A protein surface that mixes oily side chains with charged ones poses a two-sided problem: a binder has to cover the nonpolar parts without burying a charge that has no partner. The largely helical site considered here is such a surface. It belongs to a Tsi6 domain-containing protein from Pseudomonas, and the sequence may be just one domain of that protein.

The target sequence is: MITIRSTQMDALQRERYLKYARRLVPEVQNSCSVMVQAETENTLLEKILLNLQQAEQYGLFEDRHTKVFVECCFLLGADFHLQPDINKVLNSEGLTADMKVFQMLKKIDASFI

The binder is a 122-residue nanobody, which starts as: QVQLVESGGGLVQPGGSLRLSCAASGFTSVIISMGWYRQAPGKQRELVARFIRWGLTNYADSVKGRFTISGDNAKNTVYLQMNSLKPEDTAVYYCNARAVTSPGSSELYDYWGQGTQVTVSS

Backbone model:
């Protein structure tokens, strides 16, 4: 039972993860339309899955945090999170996910003018 | 052709209110944030308020509690509600939009409006 549960939990987690990513496809098509209008749904799904994996590595798991991260990837480029000030915030062990997203957005905004 | 058009400026008595609007047009890329700056005669241009597309706002300390920025980046429009106006708020107010330079780029470029005069005087 325990061994079977571990394998079944991985498959259930992957299925739920894919469900979320598929739900994000139309949301990204709406919110990022100019950036993604030439993409197929399958191409968008693949990119969203990679963005979600990256968000998880930064400790972002909840929909409200991961949706913002995914949108930033499409709007600012897939590597936006590697900019030094942004990357430092995302890798901070002392920040909650809420604070990571808040501080990340402040860094994006602070690069104006 | 990119354009930012401000409106809503004018003459108002101290304690009065004004609402500024800025409409952006001609953008082929995505606007990430919009905001308001002001410049009084003989002074440097300073930030008043900004609105980033995910709903985050930022205000200069001198206007907190009196001014409110709002908008819809999908409609490329931003508003500044200015309440409890003081003579020191007198300035030309400029709309700014910060947008990506091309699809998929992380580089941002600033666009500026022509400005609208706000005068707070008796």
């Amino acid at each position: 039972m325990i061994t079977i549960r571990s394998t079944q939990m991985d498959a259930l987690q992957r299925e739920r993860y894919l469900k979320y990513a598929r739900r994000l496809v139309p949301e990204v098509q709406n919110s990022c339309s100019v950036m993604v209008q030439a993409e197929t749904e399958n191409t968008l799904l693949e990119k969203i899955l990679l963005n979600l994996q990256q968000a998880e590595q930064y400790g972002l798991f909840e929909d409200r945090h991961t949706k913002v991260f995914v949108e930033c990837c499409f709007l600012l480029g897939a590597d936006f999170h590697l900019q030094p000030d942004i990357n430092k915030v995302l890798n901070s062990e002392g920040l909650t996910a809420d604070m990571k997203v808040f501080q990340m957005l402040k860094k994006i905004d602070a690069s104006f003018i | 052709q990119v354009q930012l058009v401000e409106s809503g400026g004018g003459l108002v008595q101290p304690g009065g209110s004004l609402r500024l609007s800025c409409a952006a047009s001609g953008f082929t890329s995505v606007i990430i944030s919009m905001g308001w700056y002001r410049q009084a005669p003989g002074k440097q241009r300073e930030l008043v308020a900004r609105f980033i597309r995910w709903g985050l706002t930022n205000y200069a300390d001198s206007v907190k509690g009196r001014f409110t920025i709002s908008g819809d980046n999908a409609k490329n429009t931003v508003y500044l509600q200015m309440n409890s106006l003081k003579p020191e708020d007198t300035a030309v107010y400029y709309c700014n939009a910060r947008a990506v330079t091309s699809p998929g780029s992380s580089e941002l470029y600033d666009y500026w409006g022509q400005g609208t005069q706000v005068t707070v005087s008796s």

All structures and binding outcomes here are computational estimates, and none has been measured. Each round mutates the template, meaning the best design so far, and is judged against it. Residues are numbered sequentially along each chain, not by an antibody scheme, and CDR1, CDR2 and CDR3 are the nanobody's three binding loops.

What happens when the nanobody takes valine 30 to leucine in CDR1 and serine 105 to arginine in CDR3? The pair is predicted to be tolerated, and the template stays. Val30 rests on the target's Met35 and Leu75, whereas leucine reaches Val34 and Met35, leaving the binder's Val100 to pick up Leu75. Arg105 only grazes the target, as serine does. The nonpolar contacts seem to be redistributed with little net effect.

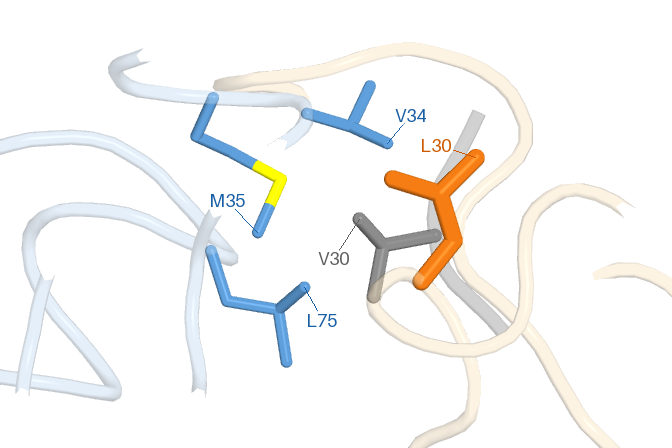
Valine 30 to leucine near the target's Val34, Met35 and Leu75, with the old side chain gray, the new one orange and target residues blue. Throughout, dashed lines are the polar contacts of just the one model drawn; some don't hold up in repeat predictions, and the text doesn't count them.

How does the design fare with tryptophan 54 to phenylalanine in CDR2 and serine 106 to glycine in CDR3? Predicted affinity falls, so neither is kept. Trp54 lies against the target's Val68, Glu71, Cys72, Leu75 and Leu105 and hydrogen bonds to Glu71. Phenylalanine, smaller and without a ring NH, loses Cys72, Leu75 and that bond. This is the likelier cause, since Ser106 makes only faint contact, but the round does not separate the two.

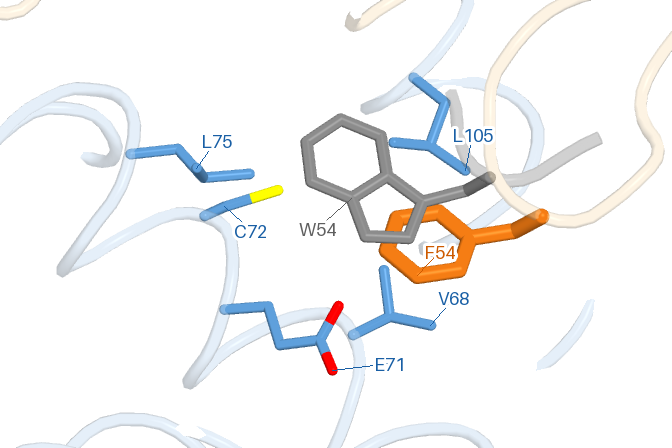
Tryptophan 54 to phenylalanine, with the target's Val68, Glu71, Cys72, Leu75 and Leu105.

What does serine 106 to alanine do by itself? Predicted binding is essentially unchanged, and so is the template. Serine brushes the target's Leu76 and Gln83, and alanine brushes only Leu76. The hydroxyl apparently contributes little at this edge of the interface.

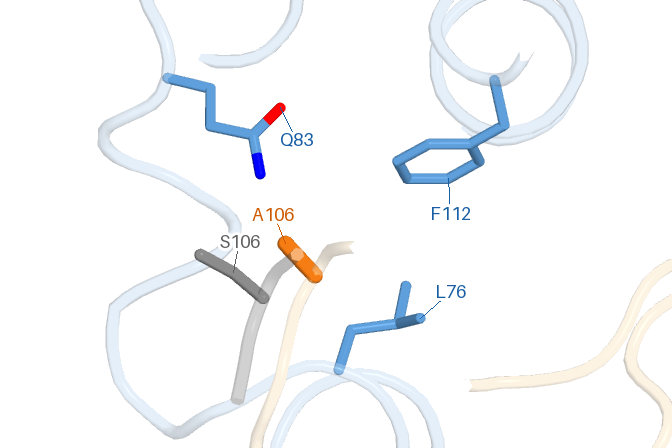
Serine 106 to alanine, with the target's Leu76, Gln83 and Phe112.

What follows from serine 33 to aspartate in CDR1? The mutation is predicted to diminish binding and is dropped. The small, neutral Ser33 sits just within reach of the target's Asp109. Aspartate puts a second negative charge beside it, and repulsion is a reasonable explanation, although the extra bulk may also matter.

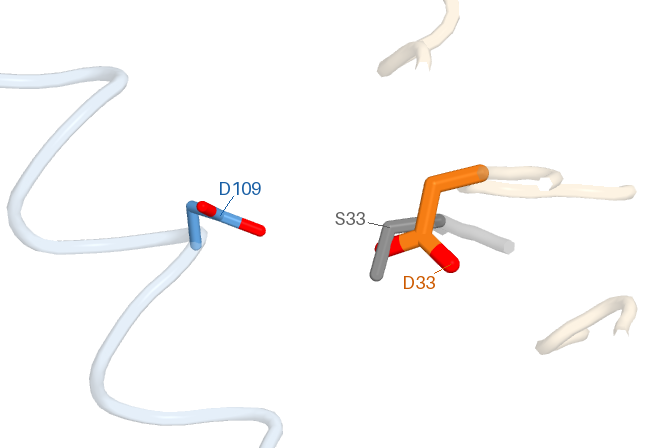
Serine 33 to aspartate beside the target's Asp109.

What is the effect of tryptophan 54 to asparagine? It brings a large predicted loss and is discarded. The variant cannot be placed reliably on the target, so its contacts are unknown. Asparagine can donate a hydrogen bond, but it lacks the reach and broad face with which tryptophan presumably covers the patch around the target's Cys72 and Leu75.

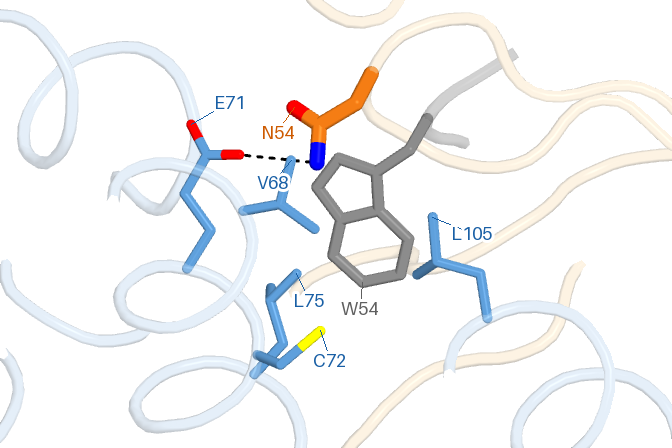
Tryptophan 54 to asparagine, with the target's Val68, Glu71, Cys72, Leu75 and Leu105.

What comes of combining serine 33 to asparagine with leucine 108 to methionine in CDR3? This design is predicted to bind more weakly, and the template stands. Asn33 forms a hydrogen bond to the target's Asp109, while Met108 settles against Phe112 where leucine only skims Leu76. Both look like useful additions, so the contacts do not explain the loss.

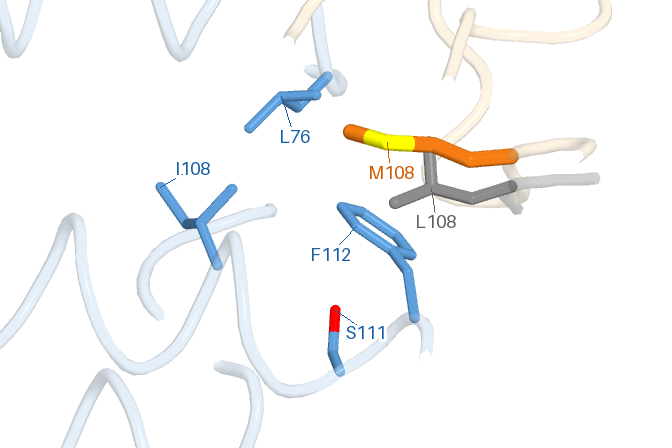
Leucine 108 to methionine, with the target's Leu76, Ile108, Ser111 and Phe112.

How does CDR3 respond to valine 100 to tryptophan with serine 105 to tyrosine? The pair is predicted to be damaging and is set aside. Val100 leans on the target's Met35, which tryptophan abandons for Leu76 and Phe112. Tyr105 remains peripheral, just reaching Leu76. Losing Met35 or crowding the loop with two large rings could be responsible, but neither mutation is isolated.

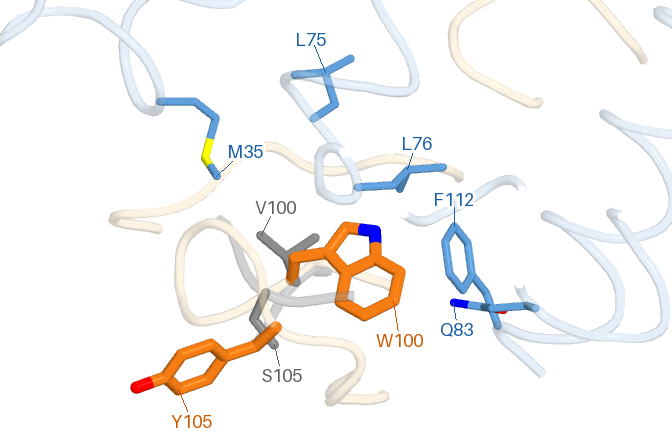
Valine 100 to tryptophan and serine 105 to tyrosine, with the target's Met35, Leu75, Leu76, Gln83 and Phe112.

And CDR2, given isoleucine 52 to valine and leucine 56 to isoleucine? Predicted affinity holds about level, so the template is retained. Val52 still meets the target's Asp109, and Ile56 keeps Phe102, Leu105 and Lys106, though the binder's Trp54 no longer packs against Glu71. Similar aliphatic side chains appear able to do the same jobs here.

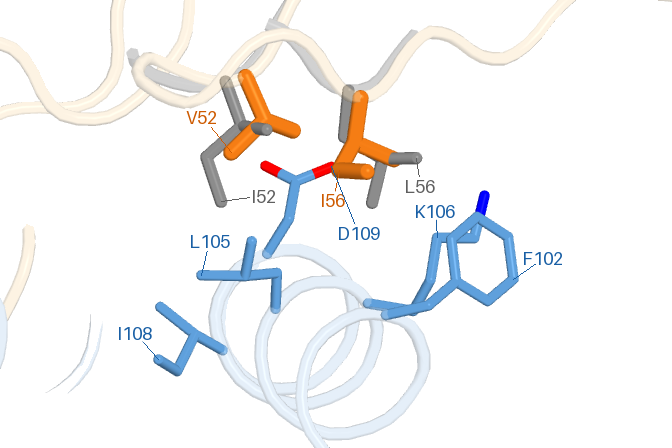
Leucine 56 to isoleucine and isoleucine 52 to valine, with the target's Phe102, Leu105, Lys106, Ile108 and Asp109.

Where does tryptophan 54 to tyrosine lead? Predicted affinity falls sharply, and the mutation is not kept. No dependable bound arrangement emerges. Tyrosine offers both an aromatic ring and a hydrogen-bond donor, but its ring is narrower and its donor points elsewhere. The site may need tryptophan's particular shape to fill the nonpolar patch while reaching the target's Glu71.

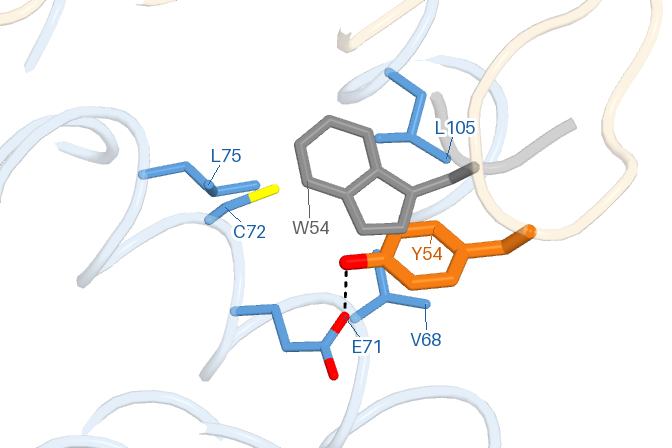
Tryptophan 54 to tyrosine, with the target's Val68, Glu71, Cys72, Leu75 and Leu105.

What results from arginine 53 to glutamine in CDR2, together with serine 106 to isoleucine? The pair is predicted to be severely damaging, and the template stays. Arg53 hydrogen bonds to the backbone of the target's Ser31 and lies along Leu75, a span the shorter glutamine may not manage. Isoleucine could also be too bulky beside the target's Leu76 and Gln83. With no trustworthy model of the complex, the cause remains open.

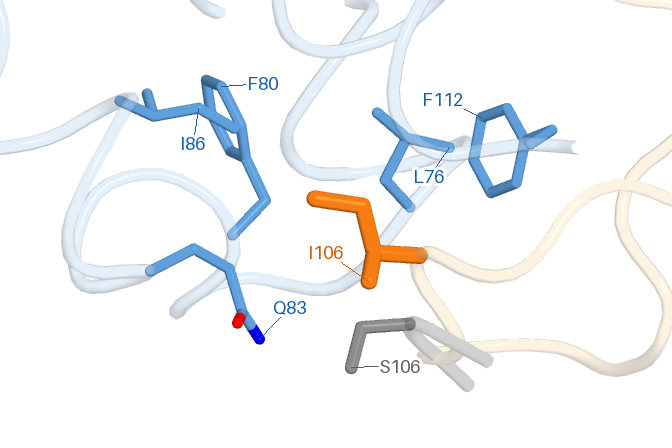
Serine 106 to isoleucine, with the target's Leu76, Phe80, Gln83, Ile86 and Phe112.

What about leucine 56 to phenylalanine with proline 103 to glycine in CDR3? These are predicted to be tolerated, without displacing the template. Phe56 keeps the target's Phe102 and Leu105 and exchanges Lys106 for Val101. Gly103 gives up proline's contact with Met35 and finds no lasting replacement. Both positions may be forgiving, or a gain at one may offset a loss at the other.

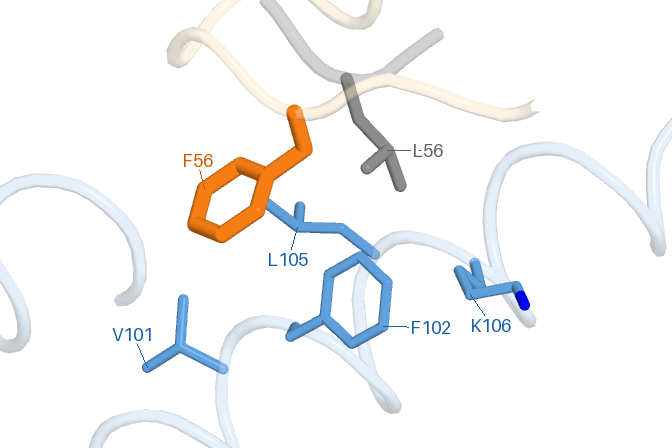
Leucine 56 to phenylalanine, with the target's Val101, Phe102, Leu105 and Lys106.

What does valine 30 to isoleucine change? The design is predicted to bind about as well as the template, which remains in place. Isoleucine preserves valine's contacts with the target's Met35 and Leu75 and adds Val34. Position 30 seems to accept several branched nonpolar side chains without rewarding the extra carbon.

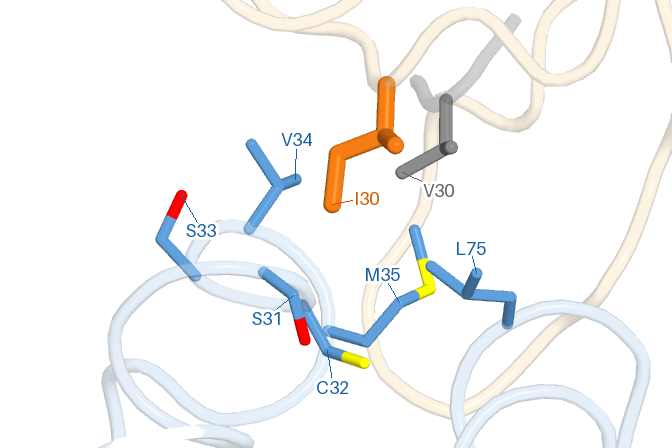
Valine 30 to isoleucine, with the target's Ser31, Cys32, Ser33, Val34, Met35 and Leu75.

How does arginine 50 to leucine in CDR2 play out? It is predicted to diminish binding greatly and is dropped. Arg50 lies against the target's Asp109 and forms a salt bridge with it, pairing opposite charges. The leucine variant has no convincing bound position, plausibly because an oily side chain cannot satisfy that carboxylate.

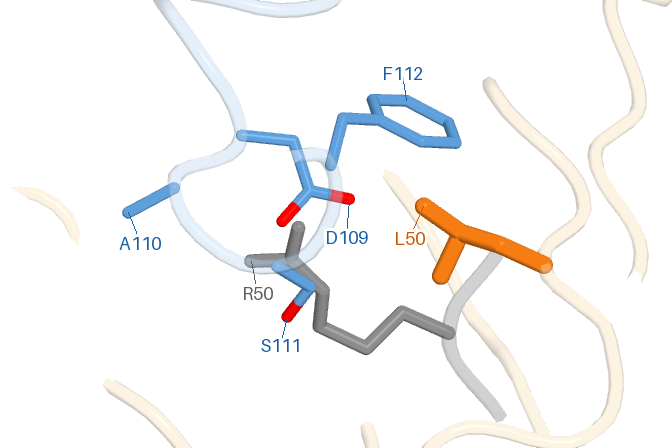
Arginine 50 to leucine, with the target's Asp109, Ala110, Ser111 and Phe112.

What does serine 33 to asparagine do on its own? The result is a predicted loss, leaving the template as it is. Asn33 again turns serine's slight contact with the target's Asp109 into a hydrogen bond, so the contacts offer no clear explanation. This mutation could account for the earlier loss alongside Met108. Since neutral asparagine and charged aspartate both fare poorly, size may matter here as well as charge.

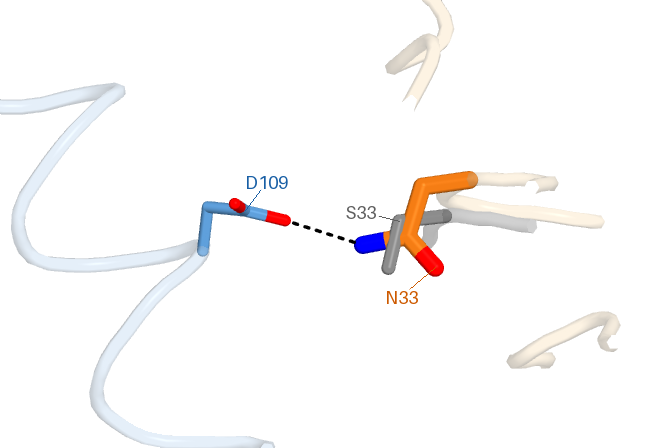
Serine 33 to asparagine beside the target's Asp109.

What is the outcome of threonine 28 to asparagine in CDR1? It is predicted to boost binding, and the variant becomes the template. Both side chains make only glancing contact with the target's Val34, so direct contacts do not account for the gain. An effect on the loop's shape is possible but unproven.

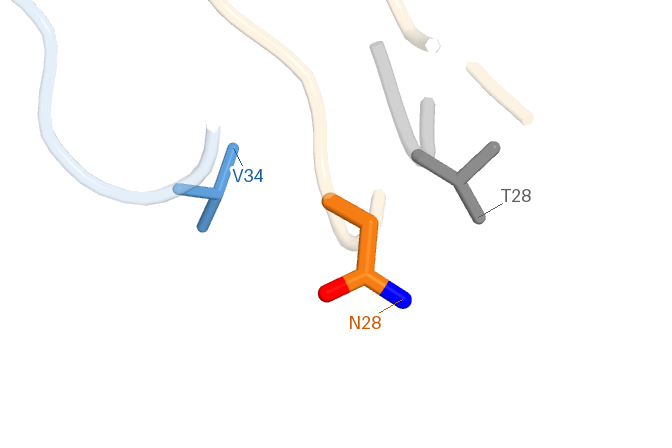
Threonine 28 to asparagine near the target's Val34.

With Asn28 in place, what does tryptophan 54 to phenylalanine do alone? The variant is predicted to bind much more weakly and is discarded. This time it yields no reliable complex. Phenylalanine cannot reproduce tryptophan's hydrogen bond to the target's Glu71 or its full breadth, and the result supports the suspicion that it caused the earlier loss when paired with Gly106.

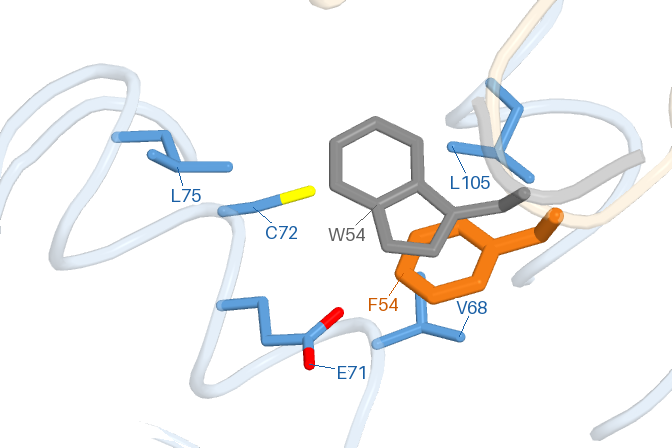
Tryptophan 54 to phenylalanine, laid onto the earlier design's pose, with the target's Val68, Glu71, Cys72, Leu75 and Leu105.

What happens in CDR3 with serine 102 to proline and serine 106 to proline? Predicted affinity rises, and both join the template. Ser102 only brushes the target's Met35, whereas proline's nonpolar ring nestles against Val34 and Met35. Position 106 moves from Leu76, which serine rests on in the outgoing template, to Gln83. Proline also restricts the backbone, so better packing and a stiffer loop may both help, though the credit cannot be divided.

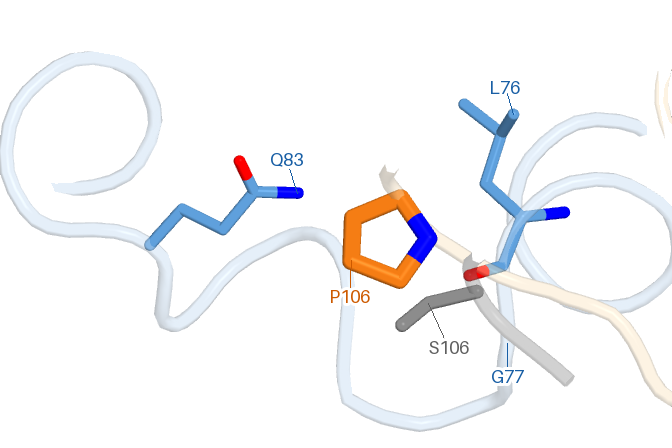
Serine 106 to proline, with the target's Leu76, Gly77 and Gln83.

How do asparagine 58 to isoleucine, at the end of CDR2, and leucine 108 to arginine perform together? They are predicted to be advantageous, and both are carried forward. Ile58 gives up asparagine's contact with the target's Phe112 and just reaches Lys106. Arg108 takes up Phe112 and hydrogen bonds to Ser111, where leucine only grazes Leu76, Ile108 and Asp109.

The binder's Arg50 and Arg98 also gain packing against Asp109, and Arg98 adds a hydrogen bond to its backbone. Arginine's long stem and polar tip plausibly suit this mixed surface, but the gain belongs to the pair of mutations.

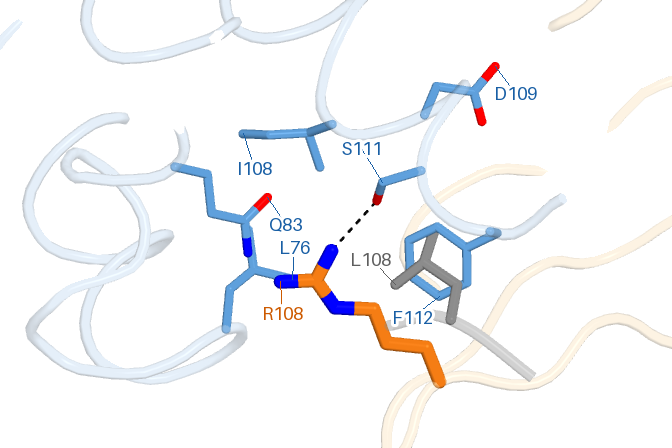
Leucine 108 to arginine, with the target's Leu76, Gln83, Ile108, Asp109, Ser111 and Phe112.

What comes of serine 105 to proline and aspartate 110 to serine, both in CDR3? They are predicted to be tolerated, and the template is unchanged. Position 105 has no persistent target contact either way, while position 110 goes from none to a light touch on the target's Ile113. The binder's Arg108 adds packing on Leu76 and a hydrogen bond to Gln83, but its Leu56 loses the target's Leu105, so these shifts may cancel.

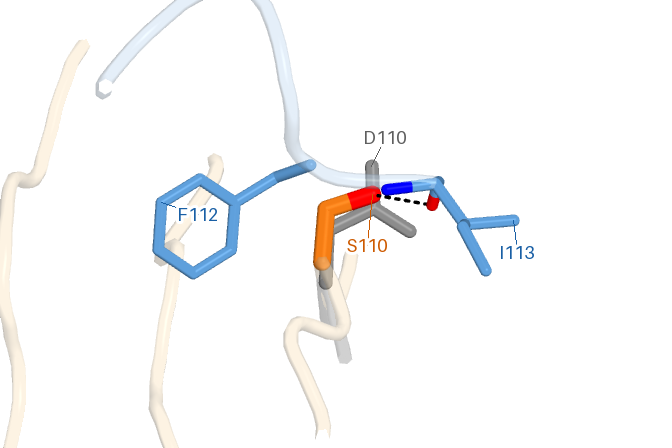
Aspartate 110 to serine, with the target's Phe112 and Ile113.

The best design overall therefore carries threonine 28 to asparagine, asparagine 58 to isoleucine, serine 102 to proline, serine 106 to proline and leucine 108 to arginine. It is predicted to bind far more tightly than the starting nanobody, and its interface is modelled with confidence.

Its sequence is: QVQLVESGGGLVQPGGSLRLSCAASGFNSVIISMGWYRQAPGKQRELVARFIRWGLTIYADSVKGRFTISGDNAKNTVYLQMNSLKPEDTAVYYCNARAVTPPGSPERYDYWGQGTQVTVSS

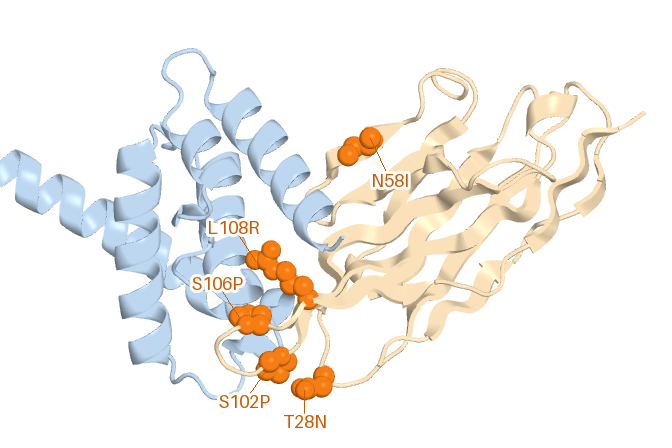
The whole final complex, with the target pale blue, the binder pale orange and side chains that differ from the start as orange spheres.

For this target, the predictions favor a binder built around two anchors. One is tryptophan at position 54, covering the target's Val68, Cys72, Leu75 and Leu105 while hydrogen bonding to Glu71. The other is arginine at position 50, paired with the target's Asp109. In the best design, the binder's Arg98 forms another salt bridge to that aspartate and its small Ser33 hydrogen bonds to it. Arg53, which bonds to the backbone of the target's Ser31, is worth retaining, although it is never tested alone.

Around these anchors, the predictions favor compact nonpolar side chains. The binder's Val30, Ile32, Val100, Pro102 and Pro106 share the target's Val34, Met35, Leu75, Leu76 and Phe112, while a hydrophobic residue at position 56 covers Phe102 and Leu105. Arg108, introduced with Ile58, suits the edge at the target's Ser111 and Phe112, and Asn28 is favored for reasons the contacts leave unclear.

The predictions argue against phenylalanine, tyrosine or asparagine at binder position 54, leucine at 50, aspartate or asparagine at 33, and large aromatics at 100 and 105 together. They also caution against trusting an added contact alone, since several variants gain one with no rise in predicted affinity.